# Tuning an antibody against SH3BGRL, one variant at a time

SH3BGRL is a small human adapter protein. The site in play here combines a charged helical face with neighboring loops that offer backbone hydrogen bonds and hydrophobic side chains.

Target sequence: VIRVYIASSSGSTAIKKKQQDVLGFLEANKIGFEEKDIAANEENRKWMRENVPENSRPATGYPLPPQIFNESQYRGDYDAFFEARENNAVYAFLGLTAPPGSKEAEVQAKQQA

Starting antibody Fv: VH: EVQLVESGAEVKKPGSSVKVSCKASGGTFSNYAIHWVRQAPGQGPEWMGWIFPILGIAKYAPKFQGRVTITADDFAGTVYMELSSLRSEDTAMYYCARDEYWDSAMDVWGKGTTVTVSS VL: QSVLTQPPSVSAAPGQKVTISCSGSSSNIGNNYVSWYQQLPGTAPKLLIYDNNKRPSGIPDRFSGSKSGTSATLGITGLQTGDEANYYCGTWDSSLSAGVVFGGGTKLTVL

Structure prediction before any mutation:
């Protein structure tokens, strides 16, 4: 199950837009996911902080939502998601198999040729 | 690097409120938590609460719940602590402090500001 | 009970070593990272140790931290007269009154 850590109470327009872009993409592509709200849930905040790898944390400060996991495996932040989407590699980024006949499956088949 | 500056010293009467500001260098509190800690004369530090401004989350120590409000203006890069129903026991030095990681280690402290409550 | 307990004072001669203890419980020191602060007279606290045993940049290696069970220890070697200060431990307490707790402080005197 894809898990997306988000802050529902964020006052930042940039964070809200990034969260919506991720969640909206997952919904539009019918990818199953769970939202994990770090604003109201202290355990979600602690878990997100502890499970974002050290080399993926900002140089200073706390890692910011959205943060994307497949079960307990870290997949990346918004920038990583955006890059994957630009390259038709979102299923690979999420640790999922691209659907047969999808644009991503076609791109990957051409790259192997 | 980050420097924190609290607003100036205040003298208040019992029963009134005080609102202390804390401003970060660089103009915003990006991804840091800010704690408020006070220290009465001759005493150790006492935690009052924290805020994570970009997430809009605040938590207060139980002793101060109902009397303290911690807020932020991300545009101005400023955090506020308001303490109401002041008593003489609230006379203390008040600090804001940065917490870079979720280990409650406060790595940057303001100089502090004195709040004196007297009649 | 959830209060962190420190000795009220310790002393030693210049060049010697001291340790300062901090005793707590499973809801604080046992399950959370410990930090240590130095407070020189008339100044704000200064972080010496975070994450139980790590030093921020600029803190000399004669300051060390450790944790065992529900107790933490600050070690100071090569004592200098400038080390005379109050020292506080701090940690998160995960009990029903969740929040940051500090020890009562230890006054270090360098004789």
């Amino acid at each position: 199950v894809i898990r997306v850590y988000i802050a529902s109470s964020s006052g930042s327009t940039a964070i809200k837009k990034k969260q919506q872009d991720v969640l909206g993409f997952l919904e539009a592509n019918k990818i199953g996911f769970e939202e994990k709200d770090i604003a109201a849930n202290e355990e979600n905040r602690k878990w997100m902080r502890e499970n974002v790898p050290e080399n993926s944390r900002p140089a200073t400060g706390y890692p910011l939502p959205p943060q994307i996991f497949n079960e307990s495996q870290y997949r990346g932040d918004y920038d990583a998601f955006f890059e994957a989407r630009e390259n038709n590699a979102v299923y690979a980024f999420l640790g999922l198999t691209a659907p047969p006949g999808s644009k991503e499956a076609e791109v990957q088949a051409k790259q192997q040729a | 690097e980050v420097q924190l500056v609290e607003s100036g010293a205040e003298v208040k009467k019992p029963g009134s409120s005080v609102k202390v500001s804390c401003k970060a260098s660089g103009g915003t509190f990006s991804n840091y938590a800010i704690h408020w800690v006070r220290q009465a004369p001759g005493q150790g530090p006492e935690w009052m609460g924290w805020i994570f401004p970009i997430l809009g989350i605040a938590k207060y120590a139980p002793k101060f719940q109902g009397r303290v409000t911690i807020t932020a203006d991300d545009f101005a890069g400023t955090v506020y602590m308001e303490l109401s129903s002041l008593r003489s026991e609230d006379t203390a030095m008040y600090y804001c402090a940065r917490d870079e990681y979720w280990d409650s280690a406060m790595d940057v402290w303001g100089k502090g500001t004195t709040v004196t409550v007297s009649s | 009970q959830s209060v962190l307990t420190q000795p009220p004072s310790v002393s030693a001669a210049p060049g010697q070593k001291v340790t300062i203890s901090c005793s707590g419980s499973s809801s604080n020191i046992g399950n959370n990272y410990v930090s240590w602060y130095q407070q020189l007279p008339g100044t704000a606290p200064k972080l010496l140790i975070y994450d139980n045993n790590k030093r921020p940049s600029g803190i000399p290696d004669r300051f060390s931290g450790s944790k065992s069970g529900t107790s933490a220890t600050l070690g100071i070697t090569g004592l200098q007269t400038g080390d005379e200060a109050n020292y506080y431990c701090g940690t998160w307490d995960s009990s029903l009154s969740a929040g940051v707790v500090f020890g009562g402080g230890t006054k270090l005197t360098v004789l």

Numbering is sequential along each chain, rather than by an antibody convention. Every structure and binding outcome here is computed, and nothing has been measured.

At the start, heavy-chain CDR-H1 lies along the target's T60–L64 loop, CDR-H2 meets hydrophobic target residues including I15 and L64, and heavy-chain W102 rests against target R45 and Y62. Each variant is compared with the best design so far, called the parent sequence.

## 1. Heavy-chain E100→Y

Adding E100→Y should make no real difference to binding. In CDR-H3, the glutamate sits against target T60. Tyrosine keeps that contact, reaches G61 and hydrogen-bonds to the A59 backbone. However, heavy-chain N31 loses its bond to target T60, and heavy-chain W102 trades target R45 for G61. Gains and losses may cancel, and glutamate stays.

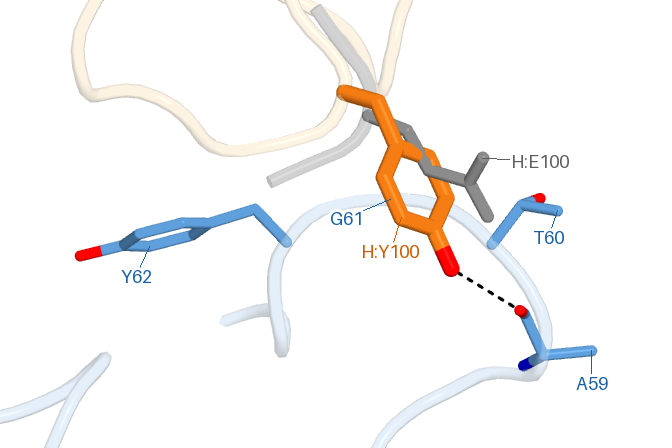
Heavy-chain E100→Y beside target A59, T60, G61 and Y62, with the old side chain gray, the new one orange and target residues blue. Each close-up shows one of several predicted models, with close polar atoms joined by dashes; the description keeps to bonds found in a majority of the models.

## 2. Heavy-chain A105→G + light-chain K54→R

According to the structural model, this pair greatly increases binding. Neither position, in CDR-H3 and CDR-L2 respectively, holds a target contact before or after. Elsewhere, heavy-chain L55 meets target Y62, heavy-chain E100 meets target G61, and the heavy-chain G56 backbone hydrogen-bonds to target S9. Glycine's flexibility might help the loops settle, but either replacement could contribute. Both enter the parent sequence.

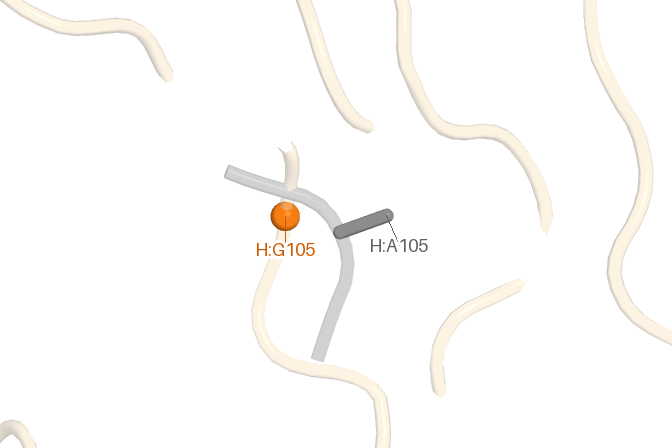
Heavy-chain A105→G, with no target residue near enough to draw.

## 3. Heavy-chain T28→P + N31→R

Against the parent sequence, this CDR-H1 pair is predicted to be equivalent. Position 28 stays off the target. Asparagine 31 hydrogen-bonds to the backbone of target T60 and Y62, while the longer arginine bonds to Y62 and lies against P58 and L64. Heavy-chain Y32 also loses its packing with target T60 and G61. The exchange looks even, and neither replacement is kept.

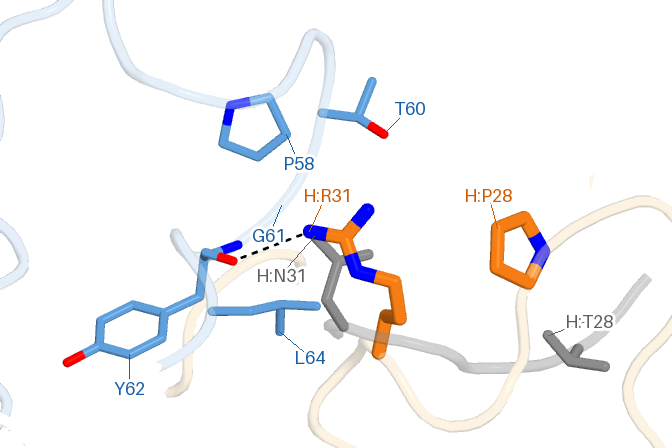
Heavy-chain T28→P + N31→R, shown with target P58, T60, G61, Y62 and L64.

## 4. Light-chain S94→T

So here's the deal with S94→T: it is expected to bind about the same. This CDR-L3 serine hydrogen-bonds to target E42, whereas threonine only grazes it, suggesting that the bond contributes little. The parent sequence stands.

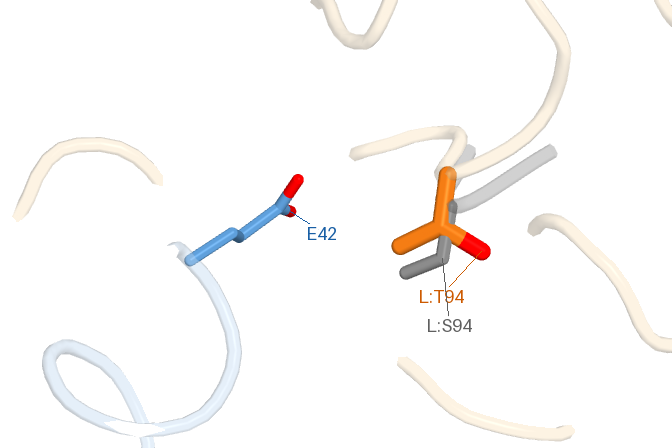
Light-chain S94→T beside target E42.

## 5. Heavy-chain T28→P

The takeaway for T28→P alone is that predicted binding deteriorates. Neither residue engages the target, but proline restricts the backbone and may reshape CDR-H1. Although some contacts form elsewhere, heavy-chain N31 loses its backbone bond with target Y62, and heavy-chain L55 lets go of target S9 and Y62. Since proline is tolerated alongside R31 in variant 3, its cost may depend on its neighbors. Threonine stays.

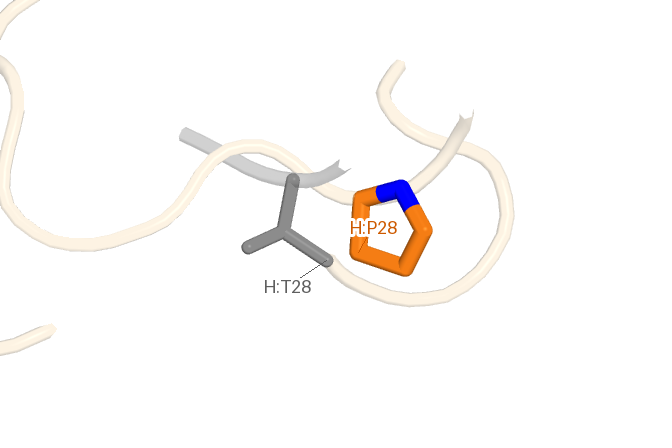
Heavy-chain T28→P, with no target residue within drawing range.

## 6. Heavy-chain S30→E

With S30→E in place, the modelled antibody plausibly binds just as before. Neither side chain finds a lasting target partner from this CDR-H1 position, so the new charge apparently has little to act on. It is not retained.

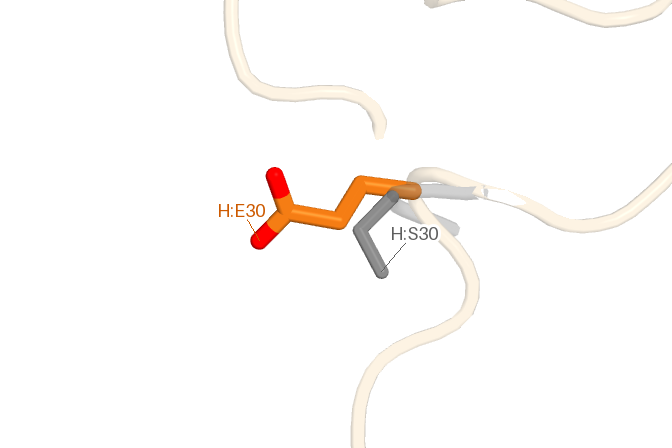
Heavy-chain S30→E, with no target residue close enough to show.

## 7. Light-chain N32→Q + R54→E + S94→T

Adding these replacements should leave binding much the same. In CDR-L1, the longer glutamine turns a glancing contact with target K46 into a hydrogen bond. Threonine gives up the bond to target E42, and light-chain position 54 remains out of contact despite its reversed charge. The effects may offset one another or simply be small. None carries forward.

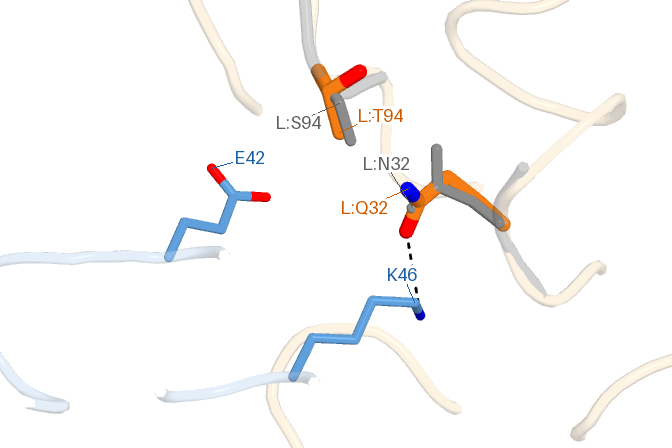
Light-chain N32→Q + S94→T with target E42 and K46.

## 8. Heavy-chain N31→R + light-chain S94→T

According to the structural model, this combination increases binding. Arginine exchanges asparagine's bonds to the backbone of target T60 and Y62 for packing against P58 and L64, nonpolar residues that could suit its long hydrocarbon stem. Threonine again loses the bond to target E42.

S94→T alone is neutral, which points toward arginine. But arginine is never tested alone and brings no gain alongside proline in variant 3, so the benefit may need this pairing. Both join the parent sequence.

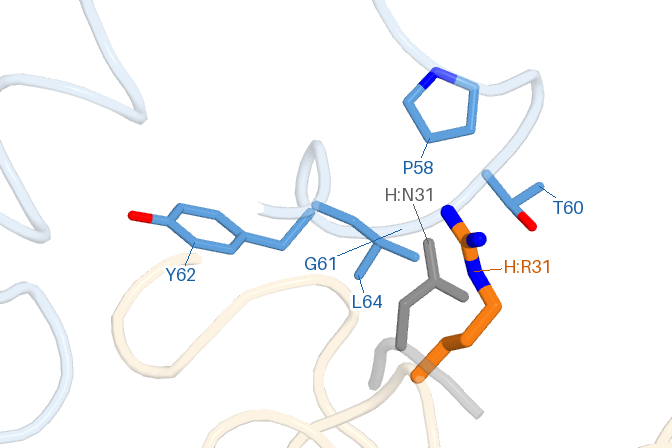
Heavy-chain N31→R with target P58, T60, G61, Y62 and L64.

## 9. Heavy-chain T28→P

Compared with the updated parent sequence, T28→P is computed to be equivalent. Position 28 still has no target partner, while hydrogen bonds appear from heavy-chain R31 to the target Y62 backbone and from light-chain N32 to target K46. As in variant 3, a loop carrying arginine seems to tolerate proline. Threonine nevertheless stays.

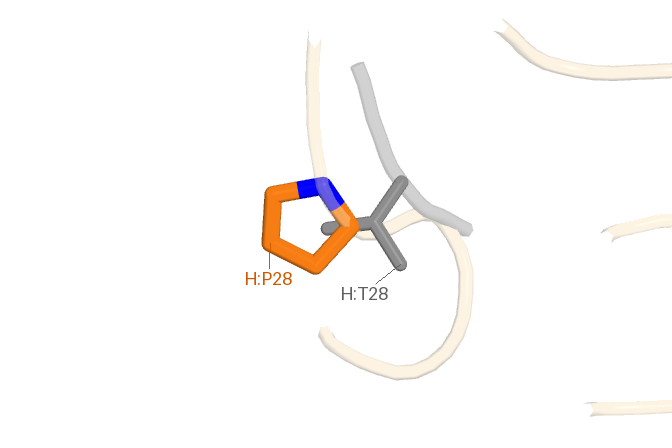
Heavy-chain T28→P, with no target residue near enough to include.

## 10. Heavy-chain G27→F + light-chain N32→H + light-chain R54→K

Here's the deal with this trio: predicted binding is about the same. Heavy-chain position 27, in CDR-H1, and light-chain position 54 remain off the target, and histidine only brushes target K46, as asparagine does. Heavy-chain Y32 stops packing against target T60 and G61, at no evident net cost. The parent sequence is unchanged.

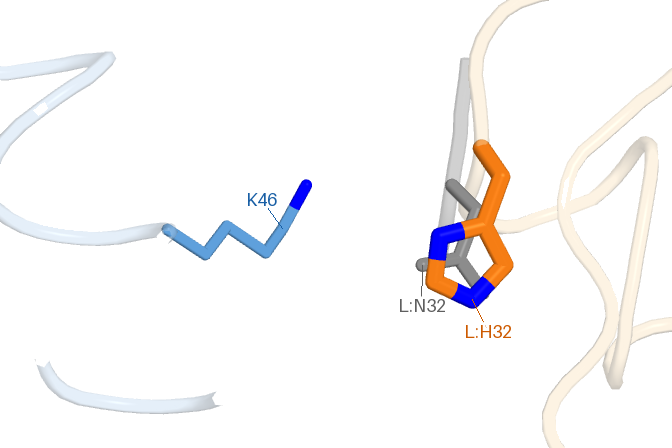
Light-chain N32→H beside target K46.

## 11. Heavy-chain G27→F + heavy-chain I54→F + light-chain R54→K

The takeaway here is that modelled binding deteriorates. Of the replaced positions, only heavy-chain 54, in CDR-H2, touches the target. Isoleucine fits against target S12, I15 and L64. Phenylalanine drops S12 and adds Y62 and P65, keeping the backbone bond to S10.

Meanwhile, heavy-chain L55 loses target Y62, and heavy-chain Y32 again loses its packing. The bulky ring may be displacing its neighbor, though no variant isolates it. All three replacements are dropped.

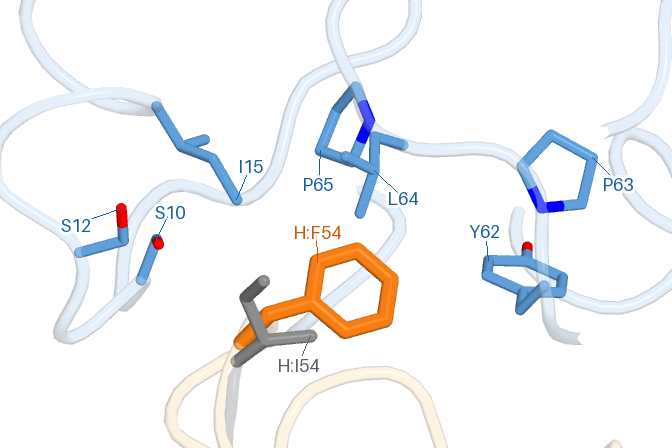
Heavy-chain I54→F among target S10, S12, I15, Y62, L64 and P65.

## 12. Light-chain A98→K

With A98→K in place, the antibody is expected to bind far worse. This CDR-L3 alanine skims target E42, so lysine might seem a natural partner, yet it makes no stable target contact. Instead, heavy-chain K59 forms a salt bridge with E42.

Heavy-chain Y101 loses its packing with target R49 and its hydrogen bond to R57, though it gains a backbone bond to R49. Heavy-chain E100 also loses its packing with target G61. The long, charged side chain may unsettle CDR-H3 indirectly. Alanine stays.

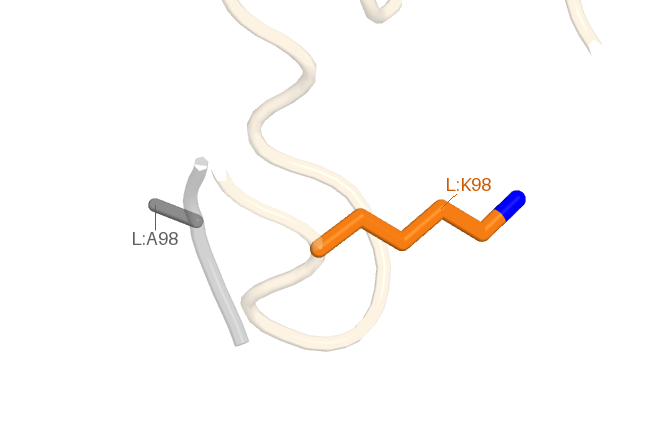
Light-chain A98→K, with the old binder overlaid on the new pose and no target residue close enough to draw.

## 13. Heavy-chain G27→F + light-chain N32→H

Adding this pair should make binding slightly tighter. Phenylalanine, like glycine, stays off the target, histidine remains at the fringe of target K46, and heavy-chain Y32 loses its packing with target T60 and G61. These contacts don't explain the gain. Variant 10 differs only by light-chain R54→K, suggesting a small preference for arginine there. Both replacements are kept.

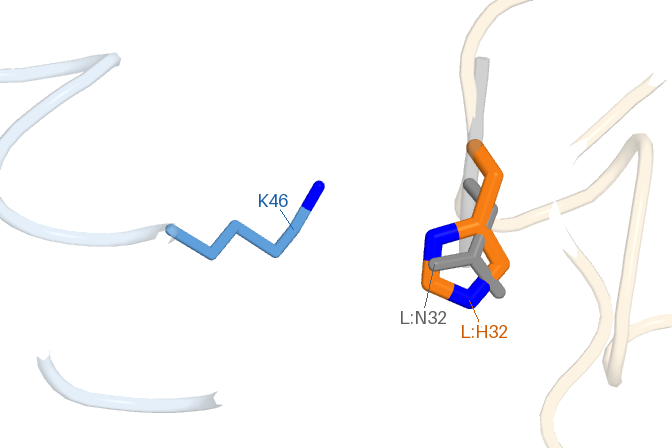
Light-chain N32→H next to target K46.

## 14. Heavy-chain I57→V + W102→Q

According to the structural model, this pair sharply decreases binding. In CDR-H3, tryptophan spreads across target R45, K46, R49 and Y62, whereas glutamine holds only R45, albeit with a hydrogen bond. In CDR-H2, the shorter valine keeps target A39 but loses R45. Hydrogen bonds from heavy-chain Y101 to target R57 and light-chain Y33 to target E50 also vanish.

A broad ring suits the long stems of arginine and lysine, so its removal is a plausible cause, but valine may share the blame. Neither replacement is kept.

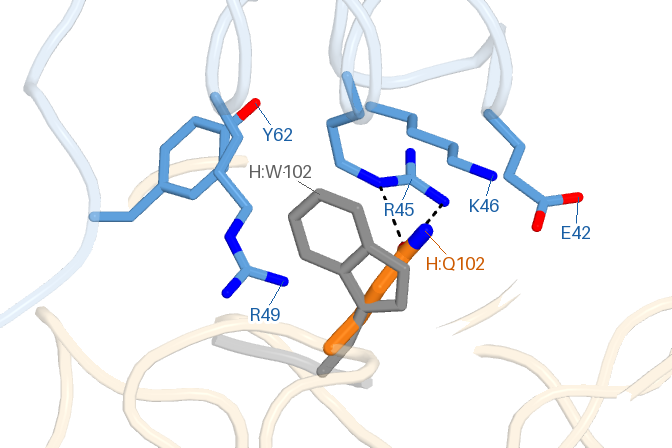
Heavy-chain W102→Q with target E42, R45, K46, R49 and Y62.

## The resulting design

The best design overall is variant 13: VH: EVQLVESGAEVKKPGSSVKVSCKASGFTFSRYAIHWVRQAPGQGPEWMGWIFPILGIAKYAPKFQGRVTITADDFAGTVYMELSSLRSEDTAMYYCARDEYWDSGMDVWGKGTTVTVSS VL: QSVLTQPPSVSAAPGQKVTISCSGSSSNIGNHYVSWYQQLPGTAPKLLIYDNNRRPSGIPDRFSGSKSGTSATLGITGLQTGDEANYYCGTWDTSLSAGVVFGGGTKLTVL

It carries heavy-chain G27→F + N31→R + A105→G and light-chain N32→H + K54→R + S94→T. It is predicted to bind far better than the start, with moderate confidence in the modelled interface.

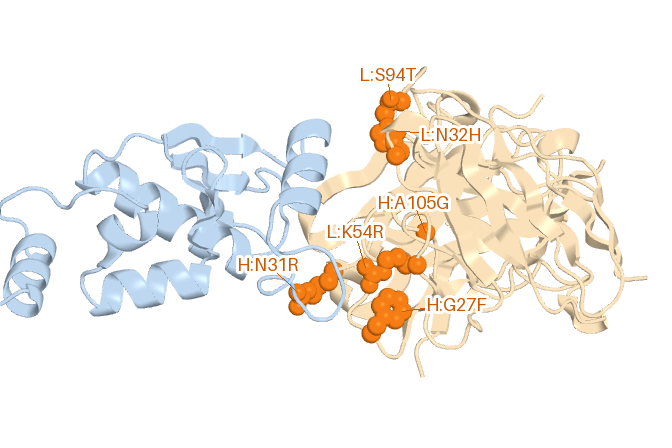
The final complex, with the target pale blue, the binder pale orange and side chains that differ from the start as orange spheres.

## What SH3BGRL wants from a binder

On the helical face, the predictions favor aromatic rings with polar support. Heavy-chain Y101 and W102 cover target R49 and the adjacent loop's Y62, heavy-chain W50 meets target R45, and light-chain W92 meets target E42. Acidic heavy-chain D103 and light-chain D51 form salt bridges with target R49.

Along the target's loops, they favor aliphatic side chains at heavy-chain I54, L55 and I57, with CDR-H2 backbone bonds to target S9 and S10. A long arginine at heavy-chain 31 reaches target L64 and is favored together with light-chain T94. Positions outside the interface count too, since the largest predicted gain comes from heavy-chain G105 with light-chain R54.

The predictions argue against lysine at light-chain 98, shrinking heavy-chain I57 and W102 together, proline at heavy-chain 28 alongside N31 and, less certainly, phenylalanine at heavy-chain 54. An extra hydrogen bond at the rim is no guarantee of tighter predicted binding, so preserving the central packing looks like the safer priority.